An arginine on a short strand stood at the centre of this site, just beyond a loop with an exposed isoleucine and cysteine. Acidic residues flanked it, as did a helical surface bearing tyrosines. The target was a Kazal-like domain-containing protein from Ignisphaera aggregans, and the binder was an antibody Fv.

Target sequence: MYTKVCEVCGESLSVVRCPICNRYVCEKHFNAYNKRCAVCEESICDICNDALSISRCNICGRKVCHKCSIEIDEVRRICFYCIISLRYKSNYRFYHVK

Starting Fv: VH: QVQLQQSGPELVRPGASVKMSCKASGYTFTSYNIHWVKQRPGQALEWIGMIFLDNGQATLNQKFRGKATLNVDKSSNTAYMQLSSLTSEDSAVYYCAREKSARFYWGQGTTLTVSS VL: DIQMTQSPASLSASVGETVTITCRASENVLLVLTWYQQKQGKSPQLLVYNINKLFEGVPSRFSGSGSGTQFSLKINSLQPEDFGGYFCQHLLGLPITFGGGTKLEVK

Predicted structure:
């Protein structure tokens, strides 16, 4: 038990410090099975379900980490699933598939 | 608990427009995309499109361009779909769905009947 | 677009029987294949995701299998509550598409 109130709800005392973001959170706002707080859970990569996302796929809007996407310019990324799906369409060219 | 509450059934005339809603609760609204799906009896479900709730951008299935318009109101945690120029082919049950980790979590559906 | 072909379209079976429903994708959908149950007049309910992973609370008599373009949903020892509709979905890319569905009816 910690003396800090939950940084997610502001109501309950914290029972754990999130190992990813270091927030102090109550039992309600910590996913013990995935070992991450509610804030981190909402930021997790939709492809691997393991790393925090850094962006969203420019095609499908899924949250993506570095490993599950490619950068197409300074601000846009495409997820691994959309890369594969577009590969099946004859007119698409991947920037990194030379 | 996570819920998607859709607006009630609609009975409209051909040529009209309808706007239906999908109110989200139990999670941070902008953290997950909302999809829209059409279901007619005897036909496969059809993906209408999706909206990125963090920035309000939408992507539509080509089949629904000019038919469907997707919007959000972040202040009320509500996604909207408008269908225009209604015909009997638009009579269906319409679902919204929250996507998390490539899985859909569905609302209860809105029945649209387009009748003379 | 990736097309999902589901069979059979309808299936009659008795309580206690084992049934199998199949889906074929026109292209490899990797692991991104999901099965739903839909009772008449109700919204779809998630059963199996990532081909073979049971969603929370789904009875162990349900199982998924397959790879690449061929997938199956198996229901062992049917219970009265298992009768209804079933469909598959891919979520690899856009547009998202669905199998045509299977109506599982009591014999």

All structures here were computed, and each verdict on binding is a prediction from a modelled interface, not a measurement. H: and L: mark the binder's heavy and light chains, and residues without a prefix belong to the target. Numbering is sequential along each chain and follows no antibody scheme. Each step was made on the best design so far, called the incumbent, and compared with it.

### Step 1: L:L92I

L:L92I, in CDR-L3, was predicted to diminish binding sharply. L:Leu92 had rested against Tyr81 and Ser85 on the target helix while its backbone hydrogen-bonded to Arg62, the central arginine. The isoleucine variant could not be placed reliably, so its contacts were unknown. Isoleucine has the same size as leucine but branches at the beta carbon, and bulk so near the backbone may have spoiled the fit against the helix. The starting design stayed the incumbent.

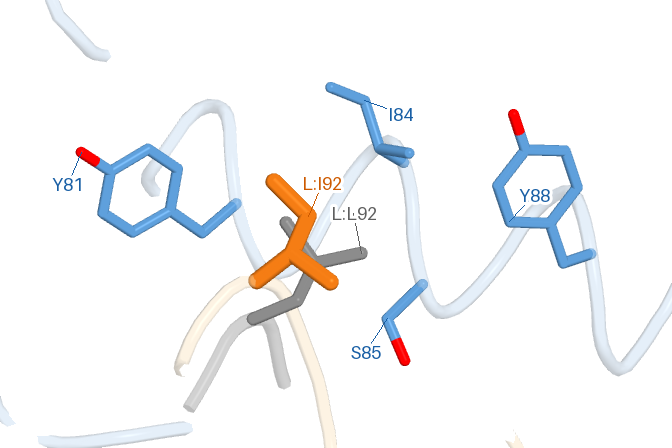
L:L92I, with the old side chain in gray, the new one in orange, and target residues Tyr81, Ile84, Ser85 and Tyr88 in blue. In every panel, a dashed line is a polar contact in that particular model; some don't hold up in repeat predictions, and the text doesn't count them.

### Step 2: H:T59A

The CDR-H2 mutation H:T59A gave a poorer predicted binder and was dropped. H:Thr59 had only grazed the target's Ile59, and the alanine variant had no dependable binding geometry. So faint a contact does not explain the loss. The threonine may have helped support the antibody's own structure.

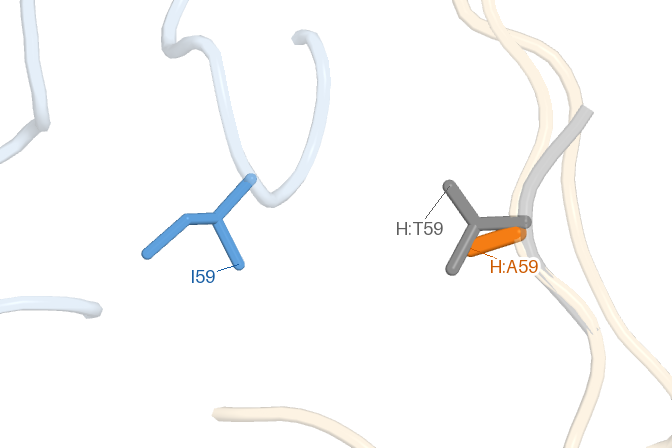
H:T59A beside target Ile59, with the variant laid onto the incumbent's pose.

### Step 3: L:L94D

L:L94D, in CDR-L3, was expected to reduce affinity and was not kept. L:Leu94 had covered Ile59 and Cys60 in the target loop, and its backbone had hydrogen-bonded to Lys89. With aspartate there, the complex became uncertain. A lysine nearby can make an acid look attractive, but that bond had come from the main chain. The side chain faced a nonpolar patch, where a carboxylate would probably shed water for little return.

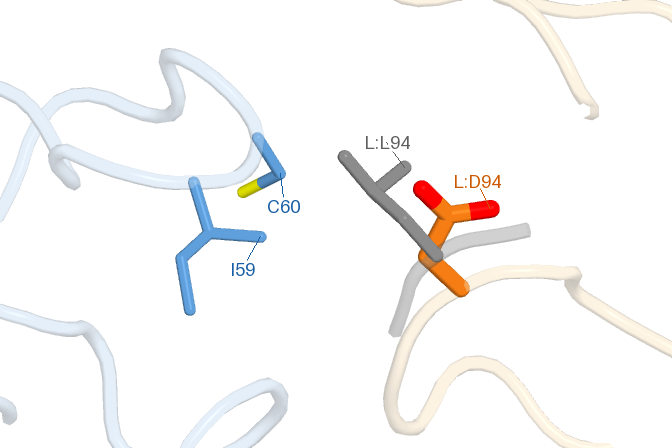
L:L94D with target residues Ile59 and Cys60.

### Step 4: L:L91Q

With L:L91Q, also in CDR-L3, predicted binding was essentially unchanged. Leucine and glutamine both hydrogen-bonded to Arg62 through the backbone, which may be why the swap was tolerated.

Elsewhere, H:Ser101 gained a hydrogen bond to Asp46, and L:Leu92 reached Tyr88. In exchange, H:Glu99 lost its close packing with Arg62, L:Leu92 lost its backbone bond to that arginine, and L:Leu94 left Cys60. These shifts apparently cancelled out, and the incumbent was retained.

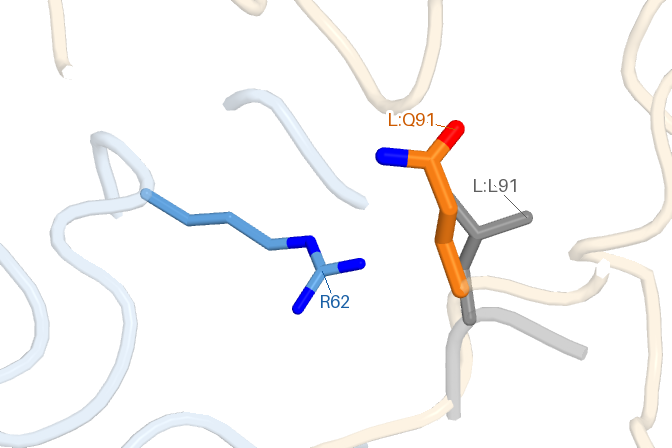
L:L91Q next to target Arg62.

### Step 5: L:G93P

Introducing proline into CDR-L3 with L:G93P produced a far poorer predicted binder, which was discarded. L:Gly93 had made only a glancing contact with Ser85, and no trustworthy arrangement emerged for the variant. Backbone shape is a likelier cause than the loss of that contact. Glycine can adopt angles that proline cannot, so the mutation may have displaced its interface neighbours, L:Leu92 and L:Leu94.

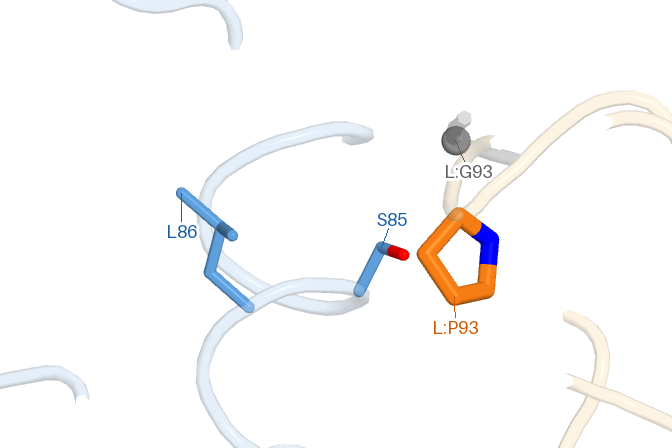
L:G93P superimposed on the incumbent's pose, near target Ser85 and Leu86.

### Step 6: L:L30Y

In CDR-L1, L:L30Y was predicted to diminish binding. L:Leu30 had nestled against Phe80 and Ile84, a hydrophobic surface well suited to an aliphatic side chain. The tyrosine variant's position on the target was unresolved. Either the larger, rigid ring or its polar hydroxyl could have been hard to accommodate. Leucine stayed.

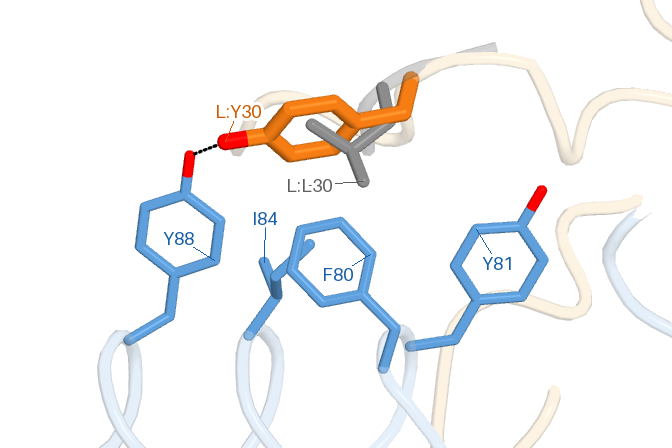
L:L30Y among target residues Phe80, Tyr81, Ile84 and Tyr88.

### Step 7: L:L30F

L:L30F was expected to reduce affinity as well, and it was set aside. The leucine's contacts with Phe80 and Ile84 again gave way to an unreliable model. Phenylalanine lacks tyrosine's hydroxyl, so that group alone could not account for both results. The size or flat shape of the ring was the more plausible shared problem.

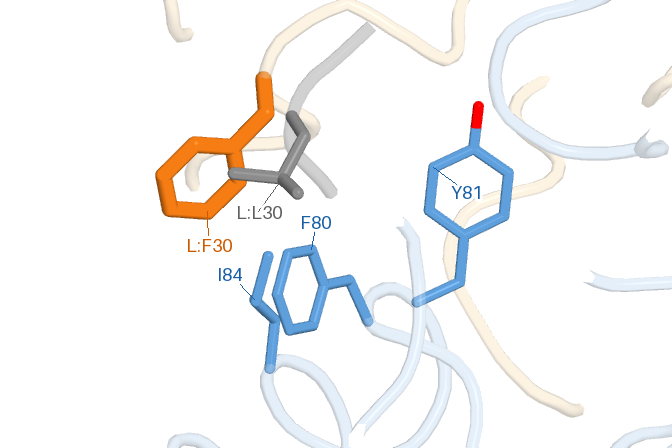
L:L30F with target Phe80, Tyr81 and Ile84.

### Step 8: H:Y32H and L:L92I

Pairing H:Y32H in CDR-H1 with L:L92I made a much poorer predicted binder, and neither mutation was kept. H:Tyr32 had leaned on Glu42, while L:Leu92 had engaged Tyr81, Ser85 and, through its backbone, Arg62. Neither replacement could be located with confidence. Because L:L92I alone had already caused a large drop, this step revealed little about the histidine.

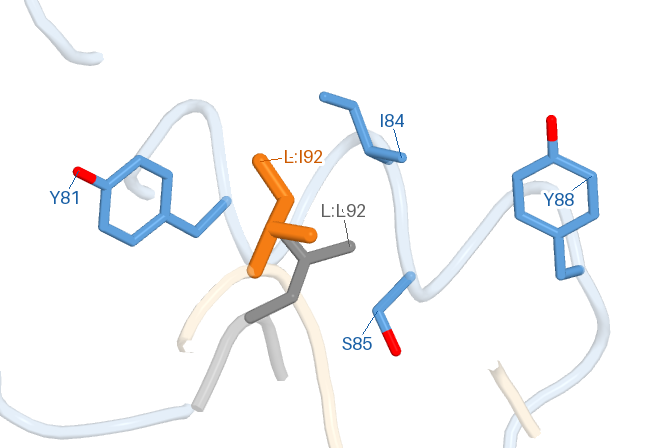
The L:L92I mutation of this pair, with target Tyr81, Ile84, Ser85 and Tyr88.

### Step 9: L:L92V

L:L92V was predicted to diminish binding severely, leaving the incumbent in place. Where leucine had met Tyr81 and Ser85 and made its backbone bond to Arg62, valine yielded no credible complex. Valine is smaller than isoleucine but shares its beta branch. Both results suggested that hydrophobicity was insufficient here, and that leucine fitted because it branches farther from the backbone.

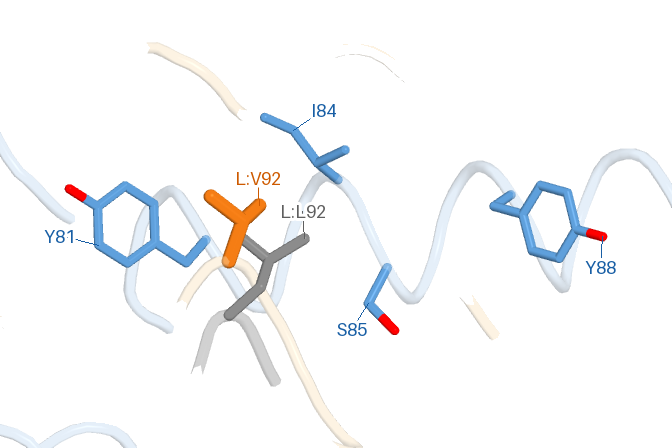
L:L92V alongside target Tyr81, Ile84, Ser85 and Tyr88.

### Step 10: H:N33W

The CDR-H1 mutation H:N33W was expected to reduce affinity greatly and was rejected. H:Asn33 had hydrogen-bonded to the backbone of Cys60, whereas the tryptophan variant found no well-defined placement. A small amide can approach an exposed main chain closely. An indole probably could not reproduce that geometry, and it may also have crowded the target loop.

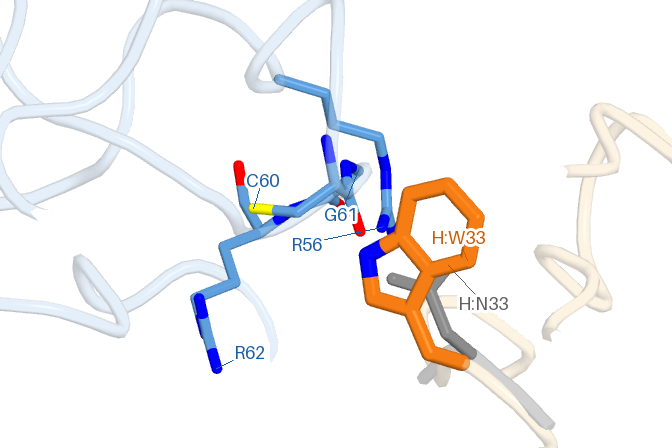
H:N33W overlaid on the incumbent's pose, with target Arg56, Cys60, Gly61 and Arg62.

### Step 11: L:V32L

L:V32L, in CDR-L1, was predicted to boost binding, and the variant became the incumbent. Both valine and leucine lay against Tyr81, but the longer leucine may have met the aromatic ring more snugly.

The surrounding contacts shifted too. L:Leu92 gained Tyr88 but lost its backbone bond to Arg62, L:Leu30 moved off Ile84, and L:Leu94 moved off Cys60. With those losses, the contacts alone did not clearly explain the improvement.

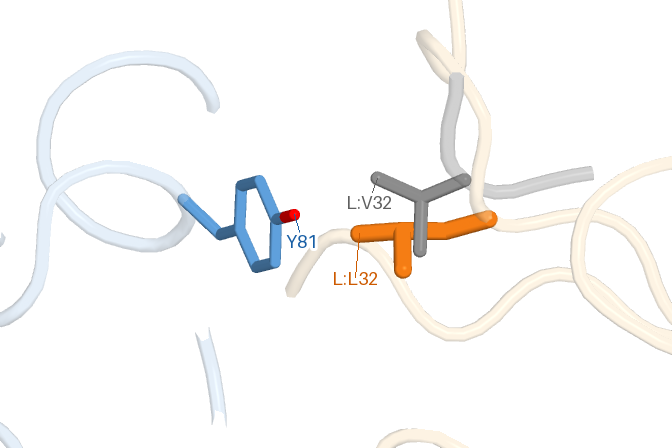
L:V32L beside target Tyr81.

### Step 12: H:S101Y

H:S101Y, in CDR-H3, gave a poorer predicted binder than the new incumbent and was not carried forward. In that incumbent, H:Ser101 hydrogen-bonded to Asp46 through its backbone and to Asp46 and Asn49 through its side chain. The tyrosine model was too uncertain to assign contacts. Tyrosine retains a hydroxyl but holds it much farther out, so it probably overshot these polar partners.

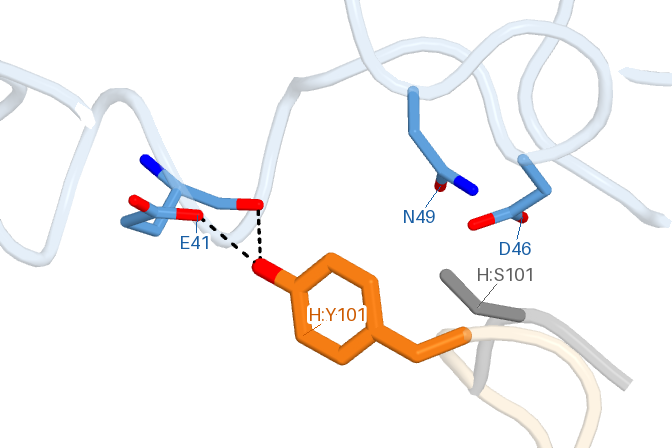
H:S101Y with target Glu41, Asp46 and Asn49.

### Step 13: H:T28G

The CDR-H1 mutation H:T28G was expected to enhance affinity, and it joined L:V32L in the incumbent. H:Thr28 had hydrogen-bonded to Glu42 in the starting design, but by now it had no persistent contact with the target. Glycine made none either.

The gains appeared elsewhere: neighbouring H:Tyr27 settled against Glu42, and L:Asp1 formed a salt bridge with Lys89. Glycine's flexibility may have let the loop present H:Tyr27 better, though the distant salt bridge had no obvious link to the mutation.

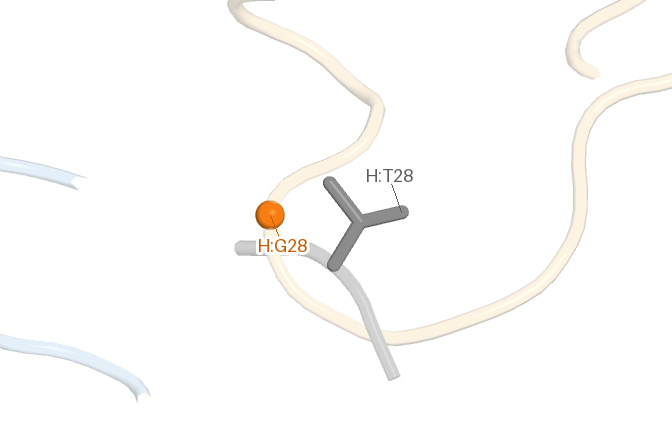
H:T28G, with no target residue near enough to be drawn.

### Step 14: H:S31H and H:R98M

Together, H:S31H in CDR-H1 and H:R98M in CDR-H3 were predicted to diminish binding, so both were dropped. H:Ser31 had hydrogen-bonded to Lys63, and H:Arg98 had formed a salt bridge with Glu42. Neither new residue engaged the target consistently. H:Tyr27 also lost Glu42, although H:Phe52 gained contact with Cys60.

Methionine cannot replace arginine's charge, and histidine may have been too bulky for serine's role. Either mutation, or both, could have caused the decline.

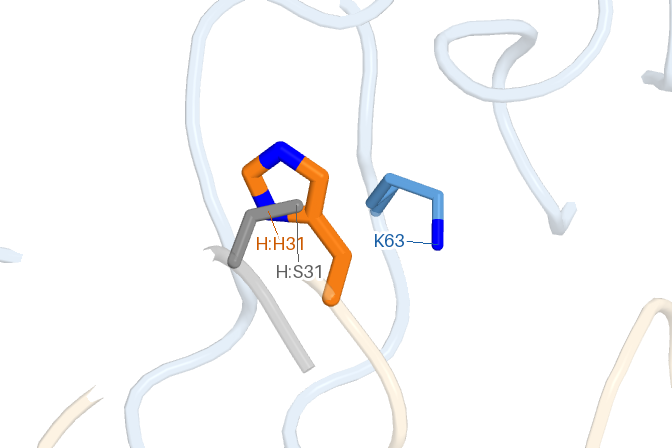
H:S31H near target Lys63.

### Step 15: H:Y32F

H:Y32F left expected affinity about level, and the incumbent stood. By this stage H:Tyr32 only brushed Glu42, and phenylalanine had no lasting target contact. H:Phe52 gained packing against Cys60, as did H:Glu99 against Arg62, without a clear overall benefit. The tyrosine hydroxyl therefore seemed to have contributed little.

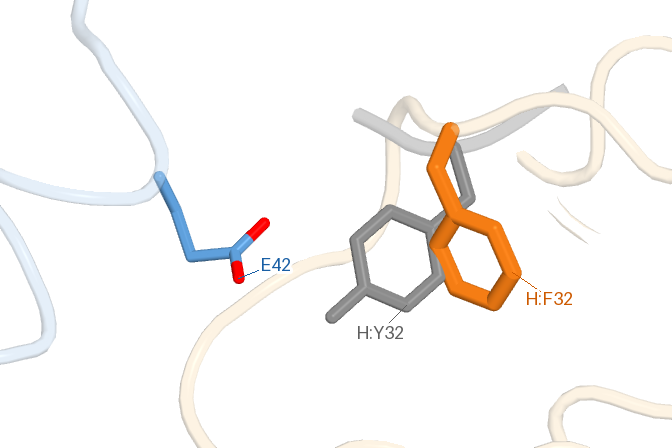
H:Y32F with target Glu42.

### Step 16: H:Y32W and H:A102L

Combining H:Y32W in CDR-H1 with H:A102L in CDR-H3 produced a better predicted binder, and both were kept. H:Trp32 hydrogen-bonded to Glu42, presumably through its indole NH, where tyrosine had made only marginal contact. H:Ala102 had lacked a regular partner, but H:Leu102 lay against Arg62, whose long side chain offers packing surface as well as charge.

H:Tyr27 also reached Val39, H:Phe52 gained Cys60, and H:Glu99 fitted against Arg62. The latter two changes had appeared in step 15 without benefit, so they were unlikely to be the whole explanation. Neither mutation was tested alone, so the credit could not be divided.

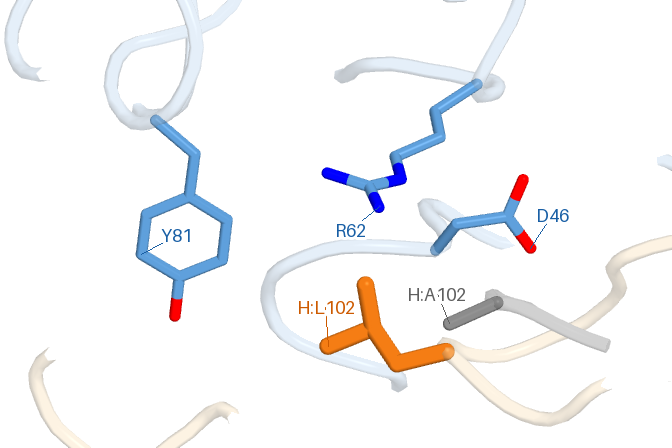
H:A102L with target Asp46, Arg62 and Tyr81.

### The resulting design

The best design overall came from step 16 and carried L:V32L, H:T28G, H:Y32W and H:A102L. It was a far better predicted binder than the starting Fv, although its interface was modelled with only moderate confidence.

Final Fv: VH: QVQLQQSGPELVRPGASVKMSCKASGYGFTSWNIHWVKQRPGQALEWIGMIFLDNGQATLNQKFRGKATLNVDKSSNTAYMQLSSLTSEDSAVYYCAREKSLRFYWGQGTTLTVSS VL: DIQMTQSPASLSASVGETVTITCRASENVLLLLTWYQQKQGKSPQLLVYNINKLFEGVPSRFSGSGSGTQFSLKINSLQPEDFGGYFCQHLLGLPITFGGGTKLEVK

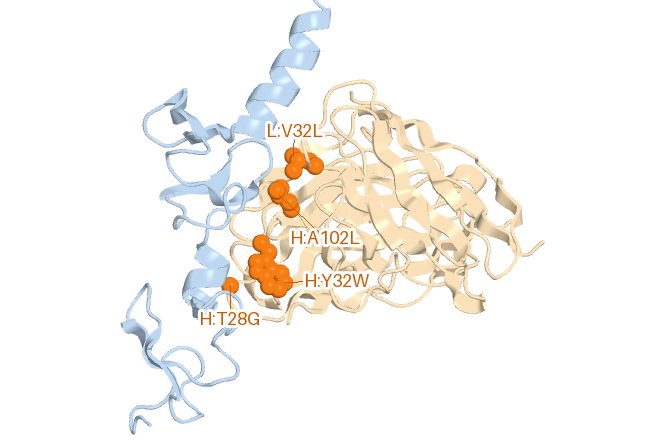
The whole final complex, with the target in pale blue, the binder in pale orange and the side chains that differ from the start as orange spheres.

### What the predictions favored

Around Arg62, the predictions favored charge pairing combined with nonpolar cover: a salt bridge from H:Glu99, a backbone hydrogen bond from L:Leu91 and packing from H:Leu102. The adjoining Cys60 and Gly61 suited a small amide at H:Asn33, with hydrophobic H:Met50 and H:Phe52 alongside and acidic H:Asp54 paired with Arg56.

The acidic patch was best served by positive charges and hydrogen-bond donors. H:Arg98 and H:Trp32 met Glu42, while H:Lys100 and the small H:Ser101 met Asp46. Nearby, H:Ser31 bonded to Lys63, and aromatic H:Tyr27 covered Val8, Ala38, Val39 and Glu42, with glycine preferred to threonine next to it.

On the light chain, the models favored leucines: L:Leu30 and L:Leu32 against Tyr81, L:Leu92 along the helix from Tyr81 to Tyr88, and L:Leu94 over Ile59. They argued against beta-branched replacements for L:Leu92, proline for L:Gly93, an acid for L:Leu94, and aromatic bulk in place of L:Leu30, H:Asn33 or H:Ser101. Trimming H:Thr59 to alanine was also disfavored, as was giving up the polar contacts of H:Ser31 and H:Arg98 together.